# Substitutions in an antibody Fv against slr0729

The target is thylakoid-associated protein slr0729 from Synechocystis sp.: MTSTTPEIEALAADIGEQIAIDVAKWNLFLAEAHLHIPLAERVYPLLEKDELGRAGVEAALKDLSVAIGGGKVNISLLDALSSTMVNRLLTLLEEYQSKNF

The starting Fv, with heavy (HC) and light (LC) chains each numbered sequentially: VH: EVQLVQSGAEVKKPGASVKVSCKASGYNFTSYPIHWVRQAPGQGLEWIGGISLSLDKIYYRRKFQGRVTMTADTSTSTVYMELSSLRSEDTAVYYCARYSYGSSSGTIGFDYWGQGTLVTVSS VL: DVQVTQSPSSLSASVGDRVTITCRSSQSLLFVFGIQFLSWYLHKPGKAPQLLIYDASKRASGVPDRFSGSGSGTDFTLTISSLQPEDFATYYCLQRYENTYTFGQGTKVEIK

Predicted structure:
Amino acid sequence: MTSTTPEIEALAADIGEQIAIDVAKWNLFLAEAHLHIPLAERVYPLLEKDELGRAGVEAALKDLSVAIGGGKVNISLLDALSSTMVNRLLTLLEEYQSKNF
Amino acid sequence: EVQLVQSGAEVKKPGASVKVSCKASGYNFTSYPIHWVRQAPGQGLEWIGGISLSLDKIYYRRKFQGRVTMTADTSTSTVYMELSSLRSEDTAVYYCARYSYGSSSGTIGFDYWGQGTLVTVSS
Amino acid sequence: DVQVTQSPSSLSASVGDRVTITCRSSQSLLFVFGIQFLSWYLHKPGKAPQLLIYDASKRASGVPDRFSGSGSGTDFTLTISSLQPEDFATYYCLQRYENTYTFGQGTKVEIK
Repeated sequence: MTSTTPEIEALAADIGEQIAIDVAKWNLFLAEAHLHIPLAERVYPLLEKDELGRAGVEAALKDLSVAIGGGKVNISLLDALSSTMVNRLLTLLEEYQSKNF
Repeated sequence: EVQLVQSGAEVKKPGASVKVSCKASGYNFTSYPIHWVRQAPGQGLEWIGGISLSLDKIYYRRKFQGRVTMTADTSTSTVYMELSSLRSEDTAVYYCARYSYGSSSGTIGFDYWGQGTLVTVSS
Repeated sequence: DVQVTQSPSSLSASVGDRVTITCRSSQSLLFVFGIQFLSWYLHKPGKAPQLLIYDASKRASGVPDRFSGSGSGTDFTLTISSLQPEDFATYYCLQRYENTYTFGQGTKVEIK
């Protein structure tokens, strides 16, 4: 794990402005939810190790918890994203890997 | 830097429609939602609705549902708000505003605003 | 839509005064993802509104530290610790609920 903070911040910014949660009539960009950096930290190793794939990205999304209903209910970030957003995330990560690795 | 420039003032009769434009520059147009807020004379600010091209979503305040339409033209980086069936209470200054979701600046909210467009509805 | 009420509707104050404005929501805010979607704006005649506070308590970029926000649930407060000449304006809270936004009716801060 030799990535620097600037690289993770750059990936997090891309994620945070393109990927949005769609839960209970809320649409929140991941930056608004403060989830873009934690997600970038979990998926960046997949890019470094050339292990990028749907299963690994979904595992990273499952590892992140989203509190709703005033913090009374937790769901995974995977469950909070539409299939369209998961696909957009995969495309974003593939493009990022192509440009930077 | 970021600018939102609105179309000029309009005078309309009751029952007509008005379409106000908001041309954005200085940032990636499709990455930030644009919302509309108005202020009638002697009144406070009132949110009308917003459009997010990134999410392909449009949101309207319930009271305007059915009378307001928001559209965008990406080739000109311009958002439009059209309000129909105008009444005298629709006389107001209409603002467009960009919504920042905090990915780079950290600040969340309406960070840049247009200069305002006065719409006068008179009988 | 959520109803948002500000108090007071207006106040008179002098430079150097501590000013407190409250904002109440008609329903308890749900803390989706631990965030309170309540913000404060300053508005002067002939100018566009200016963001002061977001997430109930965070200052927007470039906003002086004399502005602070607090509160949770249904009750929120904007405090100006030492009023300056440029602070005479109308202040609005803005609540987000789901994908809609509601402004309070405004609090006009006037020179005494």

All structures and binding outcomes described here are computed predictions, and none has been measured.

## Trial 1: LC I35T

LC I35T leaves predicted binding unchanged and is not kept. In CDR-L1, LC Ile35 rests against target residues Ala33 and His34, whereas threonine hydrogen-bonds to His34. A polar contact appears able to replace the nonpolar one, without advantage.

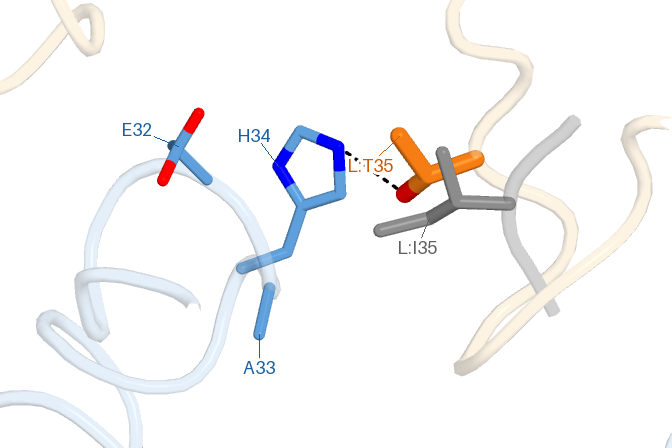
LC I35T (old side chain gray, new orange) beside target Glu32, Ala33 and His34 (blue). Throughout, dashed lines are the polar contacts of just the one model drawn; a bond that most other predictions lack is treated as absent in the text.

## Trial 2: HC S31N

HC S31N also ranks level with the baseline, which remains the starting design. This CDR-H1 serine only grazes target Glu17, and the longer asparagine reaches it with a hydrogen bond. That bond may merely repay the cost of displacing water.

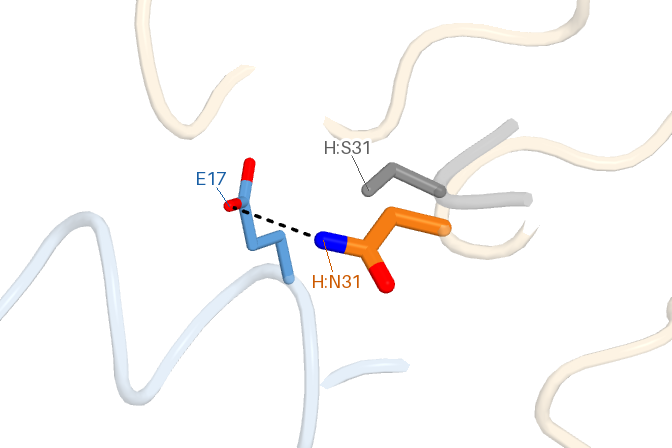
HC S31N beside target Glu17.

## Trial 3: LC R96M

Predicted affinity holds steady with LC R96M, and the baseline keeps arginine. In CDR-L3, LC Arg96 lies against target Trp26, hydrogen-bonds to the Asn27 backbone and forms a salt bridge with Glu32. Methionine retains only the Trp26 contact, suggesting that the polar interactions add little net benefit.

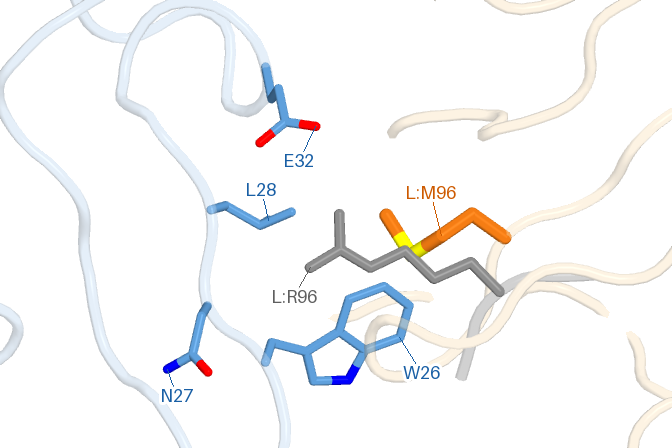
LC R96M with target Trp26, Asn27, Leu28 and Glu32.

## Trial 4: LC V32Y/F33W/E98F

LC V32Y/F33W/E98F gives a slight predicted loss and is dropped. LC Tyr32 meets target Ala67, where valine met Trp26. LC Trp33 keeps phenylalanine's contacts with target Ile21, Leu28, Ala33 and Val66, but loses Ile68 and the backbone hydrogen bond to Ala67. LC Phe98, like glutamate, lies against target Lys25 and Trp26. Larger rings may displace CDR-L1, although no substitution is tested separately.

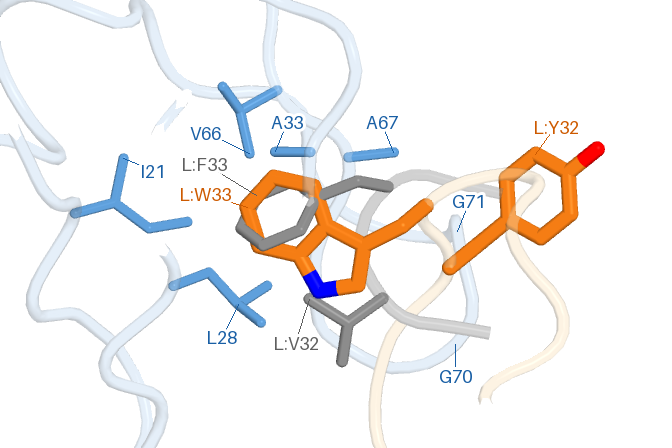
LC V32Y/F33W near target Ile21, Leu28, Ala33, Val66 and Ala67.

## Trial 5: HC K57Y

With HC K57Y, predicted binding is unchanged and the baseline stands. The tyrosine in CDR-H2 settles against target Asn27, which lysine scarcely reaches. However, HC Tyr59 and LC Asn99 lose hydrogen bonds to that same residue, so the effects may cancel.

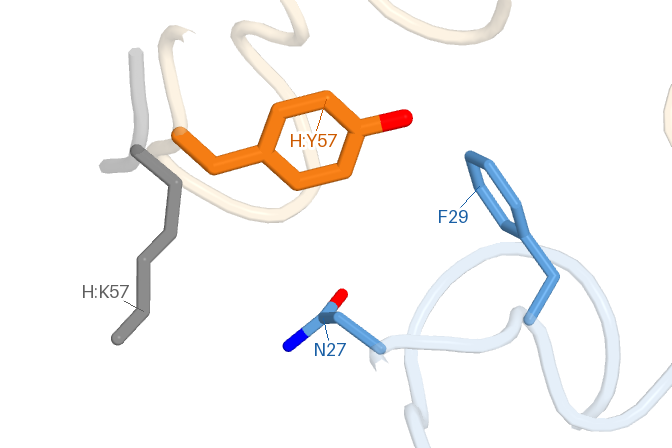
HC K57Y beside target Asn27 and Phe29.

## Trial 6: LC L30Q/F33L/Y97F

LC L30Q/F33L/Y97F ranks slightly better and becomes the baseline. LC Leu33 keeps the backbone hydrogen bond to target Ala67, but leaves phenylalanine's hydrophobic patch to lie along Ala67, Gly70 and Gly71. Nearby, LC Phe31 gains contact with target Val23 and Ile68. LC Gln30 stays peripheral, as leucine was, and LC Phe97 largely loses tyrosine's contact with target Trp26. A better-seated CDR-L1 is a plausible cause, but the credit belongs to the set.

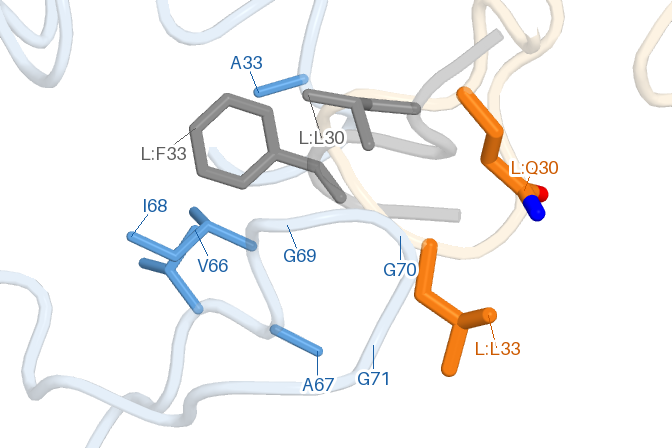
LC L30Q/F33L along the target segment from Val66 to Gly71.

## Trial 7: HC S54W and LC Q30L/E98Y

Combining HC S54W with LC Q30L/E98Y brings no predicted gain, so the set is not retained. HC Trp54 preserves serine's backbone hydrogen bond to target Arg88, bonds to the Gln18 backbone and covers Gln18, Phe29 and Arg88. Its neighbour HC Leu55 loses target Ala20 and Asn27, perhaps offsetting this. LC Leu30 remains marginal, and LC Tyr98 repeats glutamate's contacts.

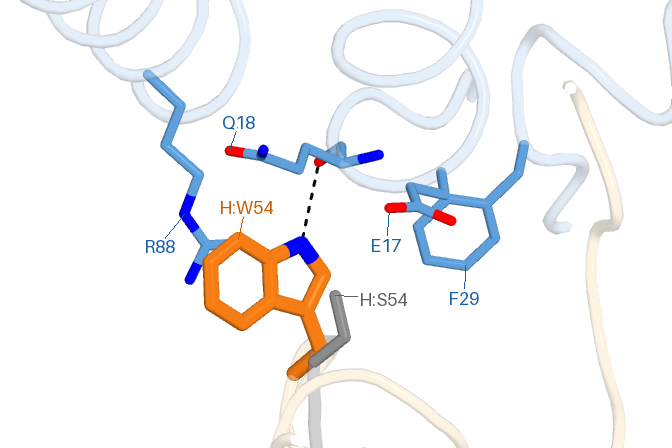
HC S54W among target Glu17, Gln18, Phe29 and Arg88.

## Trial 8: LC F97W

LC F97W is predicted to bind about as well as the baseline, and phenylalanine stays. The larger ring restores contact with target Trp26, while HC Ser103 and HC Ile108 lose some of theirs. Reaching target Trp26 from this position seems optional.

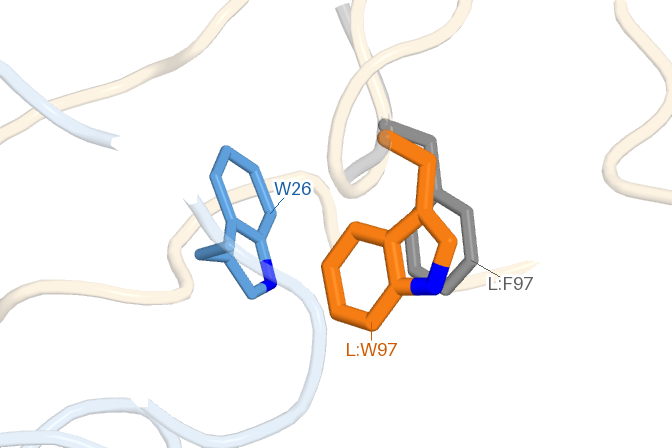
LC F97W beside target Trp26.

## Trial 9: HC S103A

HC S103A does not shift predicted affinity and is set aside. In CDR-H3, serine touches target Ala13 and hydrogen-bonds to Glu17. Alanine gives up that bond but fits against Ala13, Gly16 and Glu17 on the target helix, where close packing may compensate.

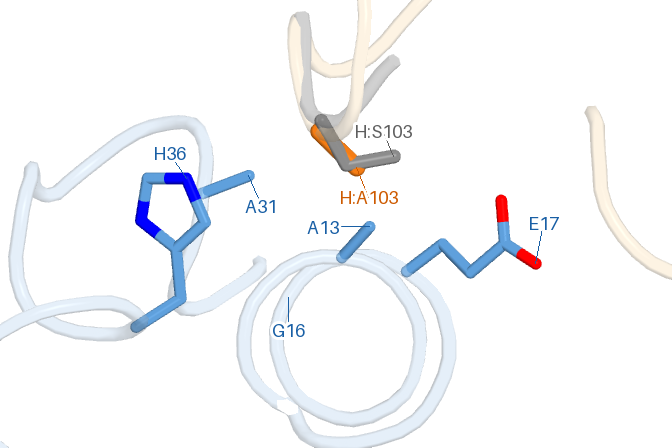
HC S103A facing target Ala13, Gly16 and Glu17.

## Trial 10: HC S104R

Predicted affinity rises slightly with HC S104R, which is carried forward. Serine hardly reaches target Ala13, whereas arginine lies against it and forms salt bridges with Asp14 and Glu17. A long, positive side chain plausibly suits this acidic helix face. The adjacent HC Ser103 also exchanges its bond to the target Glu17 side chain for backbone bonds to Ala13 and Glu17.

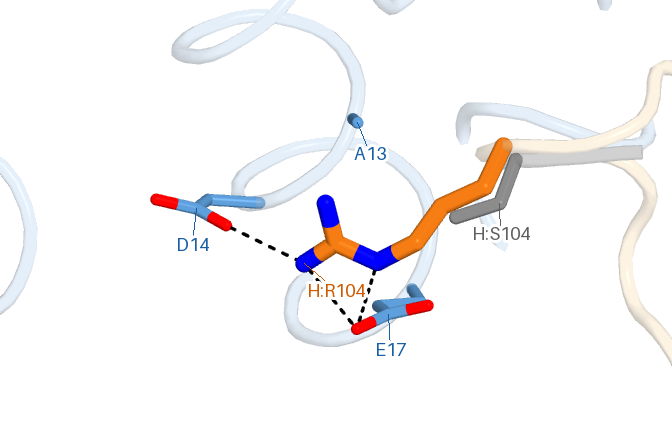
HC S104R with target Ala13, Asp14 and Glu17.

## Trial 11: LC V32L/I35T/R96W

LC V32L/I35T/R96W produces a large predicted loss and is discarded. LC Trp96 lies against target Trp26, Asn27 and Leu28, without arginine's bond to the Asn27 backbone or its Glu32 salt bridge. LC Thr35 largely loses isoleucine's hold on target Ala33 and His34, while LC Leu32 meets target Ala33 and Ile68 more closely than valine.

Methionine at LC 96 gave up the same polar contacts harmlessly, and LC I35T alone was neutral, both on the starting design. Tryptophan's rigid bulk is therefore a reasonable suspect, though the combination could be responsible.

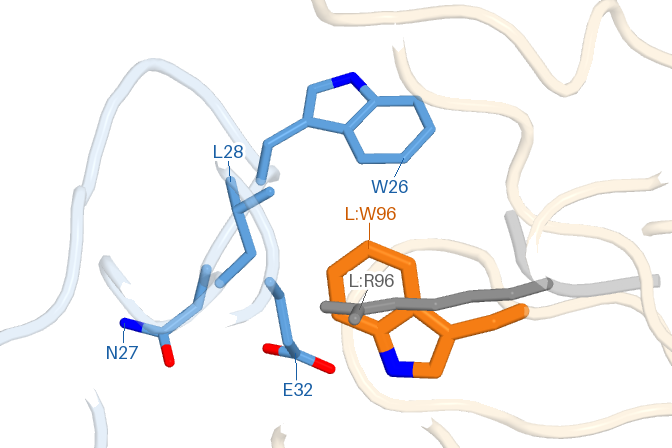
LC R96W with target Trp26, Asn27, Leu28 and Glu32.

## Trial 12: HC S54T/S103A and LC G34N

HC S54T/S103A with LC G34N ranks alongside the baseline and does not replace it. HC Thr54 trades serine's side-chain bond to target Arg88 for contact with Gln18 and Phe29. HC Ala103 stays against the target helix without serine's hydrogen bonds. LC Asn34, like glycine, makes no lasting contact, but LC Phe31 loses its backbone bonds to target Gly69 and Gly70. These changes apparently balance.

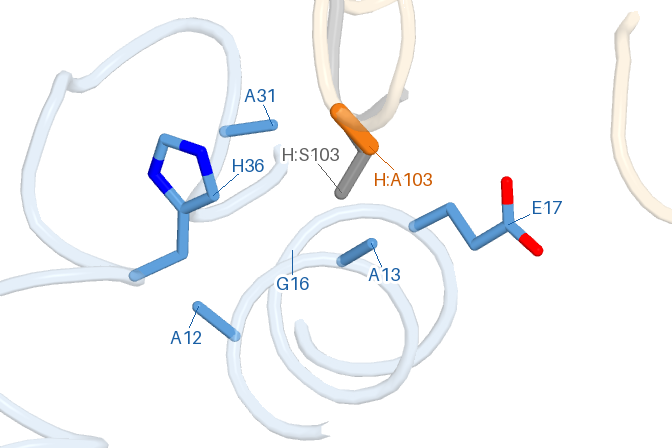
HC S103A near target Ala12, Ala13, Gly16 and Glu17.

## Trial 13: HC S103R/R104N and LC F31Y

Predicted binding is unchanged by HC S103R/R104N with LC F31Y, and none is kept. HC Asn104 loses the salt bridges to target Asp14 and Glu17, but HC Arg103 replaces serine's helix contacts with its own bridge to Glu17. The positive charge may thus serve from either position. LC Tyr31 retains the backbone bonds and the target Trp26 contact, exchanging Val23, Leu28 and Ile68 for Ala24 and Gly69.

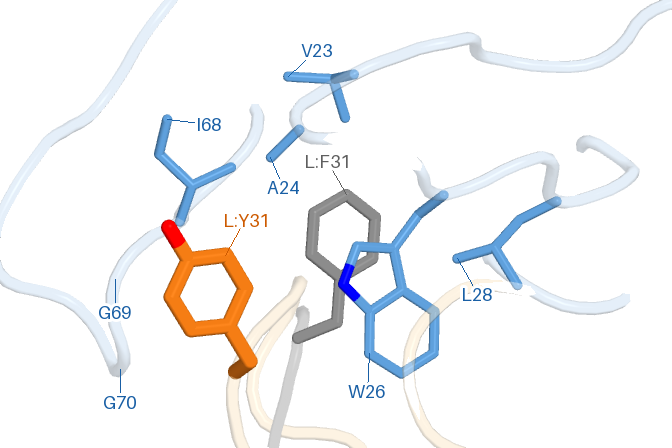
LC F31Y among target Val23, Ala24, Trp26, Ile68 and Gly69.

## Trial 14: LC F31M

LC F31M yields neither a predicted gain nor a loss, so phenylalanine remains. Methionine gives up the ring's contacts with target Val23, Trp26, Leu28 and Ile68, but touches Gly69 and preserves the backbone bonds to Gly69 and Gly70. An aromatic side chain seems dispensable here.

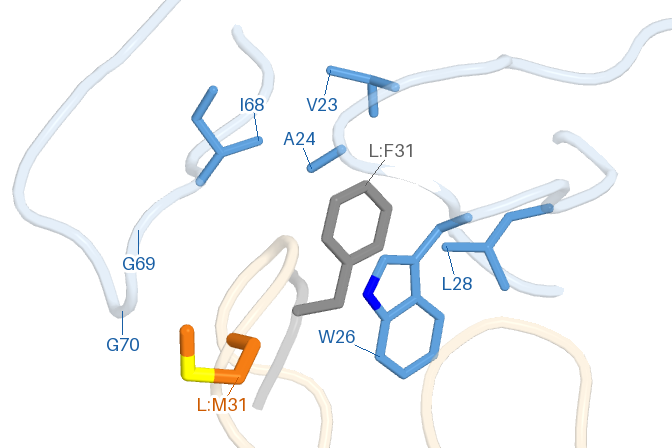
LC F31M near target Val23, Trp26, Leu28, Ile68, Gly69 and Gly70.

## Trial 15: HC Y101T

HC Y101T is predicted to bind better and becomes the baseline. The CDR-H3 tyrosine spans target Glu17, Phe29 and Glu32, whereas threonine touches only Phe29. In CDR-H1, HC Ser31 now hydrogen-bonds to target Glu17 and HC Pro33 meets target Phe29, although CDR-H2 loses some contact with target Asn27 and Arg88.

The smaller residue may let the heavy-chain loops settle more comfortably. Similar CDR-H1 contacts appeared without benefit in trials 5 and 13, however, so contacts alone do not explain the gain.

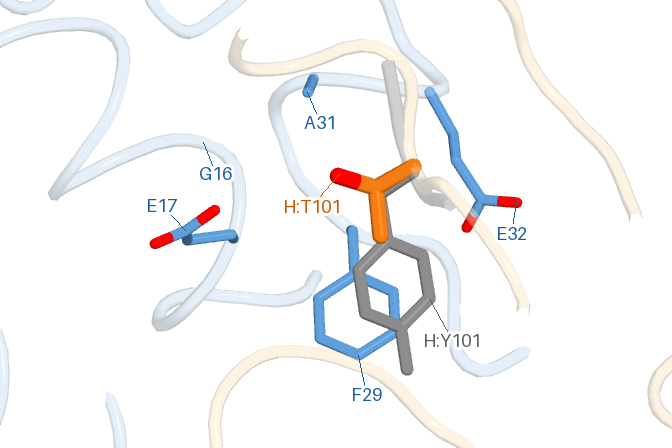
HC Y101T with target Glu17, Phe29 and Glu32.

## Trial 16: HC S103A/S105D and LC V32L

HC S103A/S105D with LC V32L leaves predicted affinity where it was, and the baseline holds. HC Ala103 again keeps serine's packing without its hydrogen bonds, and neither serine nor aspartate at HC 105 steadily engages the target. LC Leu32 adds target Ile21 and Ala33 to valine's Leu28 contact, with no evident reward.

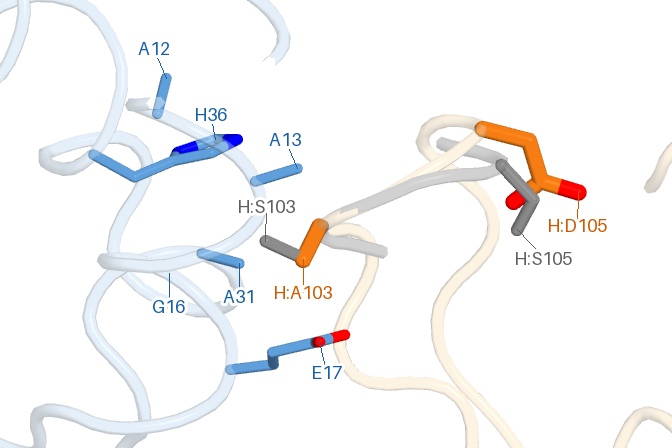
HC S103A/S105D with target Ala13, Gly16, Glu17 and His36.

## Trial 17: LC V32I

The ranking is essentially unmoved by LC V32I, so valine stays. Isoleucine contacts target Ala33 and Val66 in place of Leu28, and HC Ser31 loses its hold on target Glu17. The extra carbon seems to relocate hydrophobic contact without improving it.

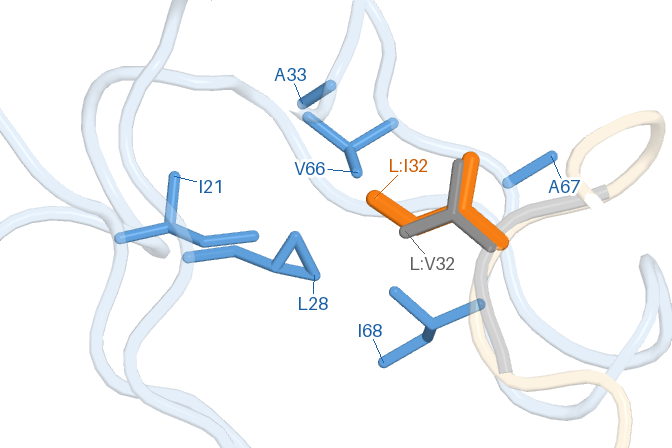
LC V32I among target Ile21, Leu28, Ala33 and Val66.

## Trial 18: HC S103A

Tested alone on the current baseline, HC S103A leaves predicted binding unchanged and is not adopted. Alanine loses the hydrogen bonds to the backbone of target Ala13 and Glu17 but still fits against Ala13, Gly16 and Glu17. This supports the inference that the hydroxyl contributes little.

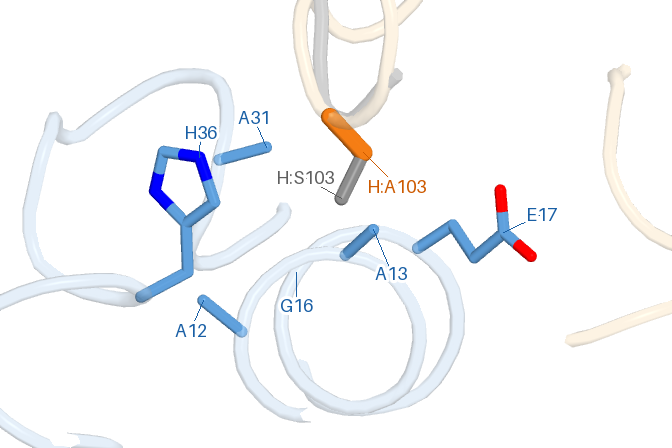
HC S103A beside target Ala13, Gly16 and Glu17.

## The final design and what the target favors

The best design carries HC Y101T/S104R and LC L30Q/F33L/Y97F: VH: EVQLVQSGAEVKKPGASVKVSCKASGYNFTSYPIHWVRQAPGQGLEWIGGISLSLDKIYYRRKFQGRVTMTADTSTSTVYMELSSLRSEDTAVYYCARYSTGSRSGTIGFDYWGQGTLVTVSS VL: DVQVTQSPSSLSASVGDRVTITCRSSQSLQFVLGIQFLSWYLHKPGKAPQLLIYDASKRASGVPDRFSGSGSGTDFTLTISSLQPEDFATYYCLQRFENTYTFGQGTKVEIK

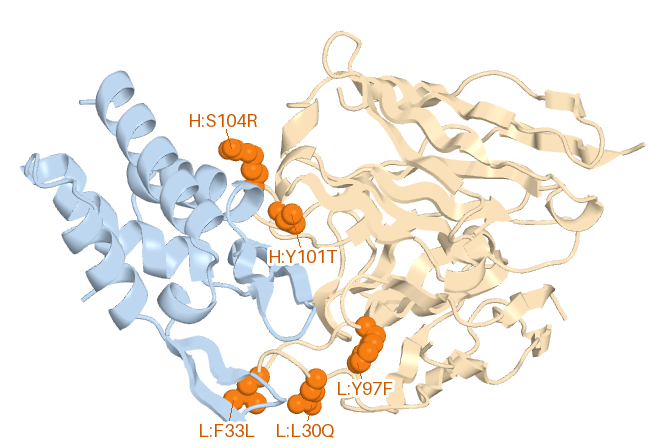
The final complex, with the target pale blue, the binder pale orange and side chains that differ from the start as orange spheres.

This design is predicted to bind far better than the start, and its interface is modelled with confidence.

On the heavy-chain side, the predictions favor a positive charge near target Asp14 and Glu17, supplied by HC Arg104, and compact threonine over tyrosine at HC 101. HC Pro33, Leu55 and Thr101 provide nonpolar surface around target Phe29. Hydroxyls on HC Ser31, Tyr59 and Tyr99 bond to target Glu17, Asn27 and Glu32, respectively. Serine and alanine serve equally at HC 103.

On the light-chain side, the favored arrangement pairs the backbones of LC Phe31 and Leu33 with target Ala67, Gly69 and Gly70, although leucine's benefit is seen only in combination. LC 31 also accepts methionine, and LC 32 tolerates isoleucine. LC Phe37, Arg96, Glu98 and Asn99 hold the target stretch from Lys25 to Leu28, with flexible arginine or methionine suiting LC 96.

The predictions disfavor the combinations that put tryptophan at LC 96 or larger aromatic rings at LC 32 and 33. Elsewhere, extra contact alone seldom raises predicted affinity, and this target appears to prefer well-fitting loops and complementary charge to added bulk.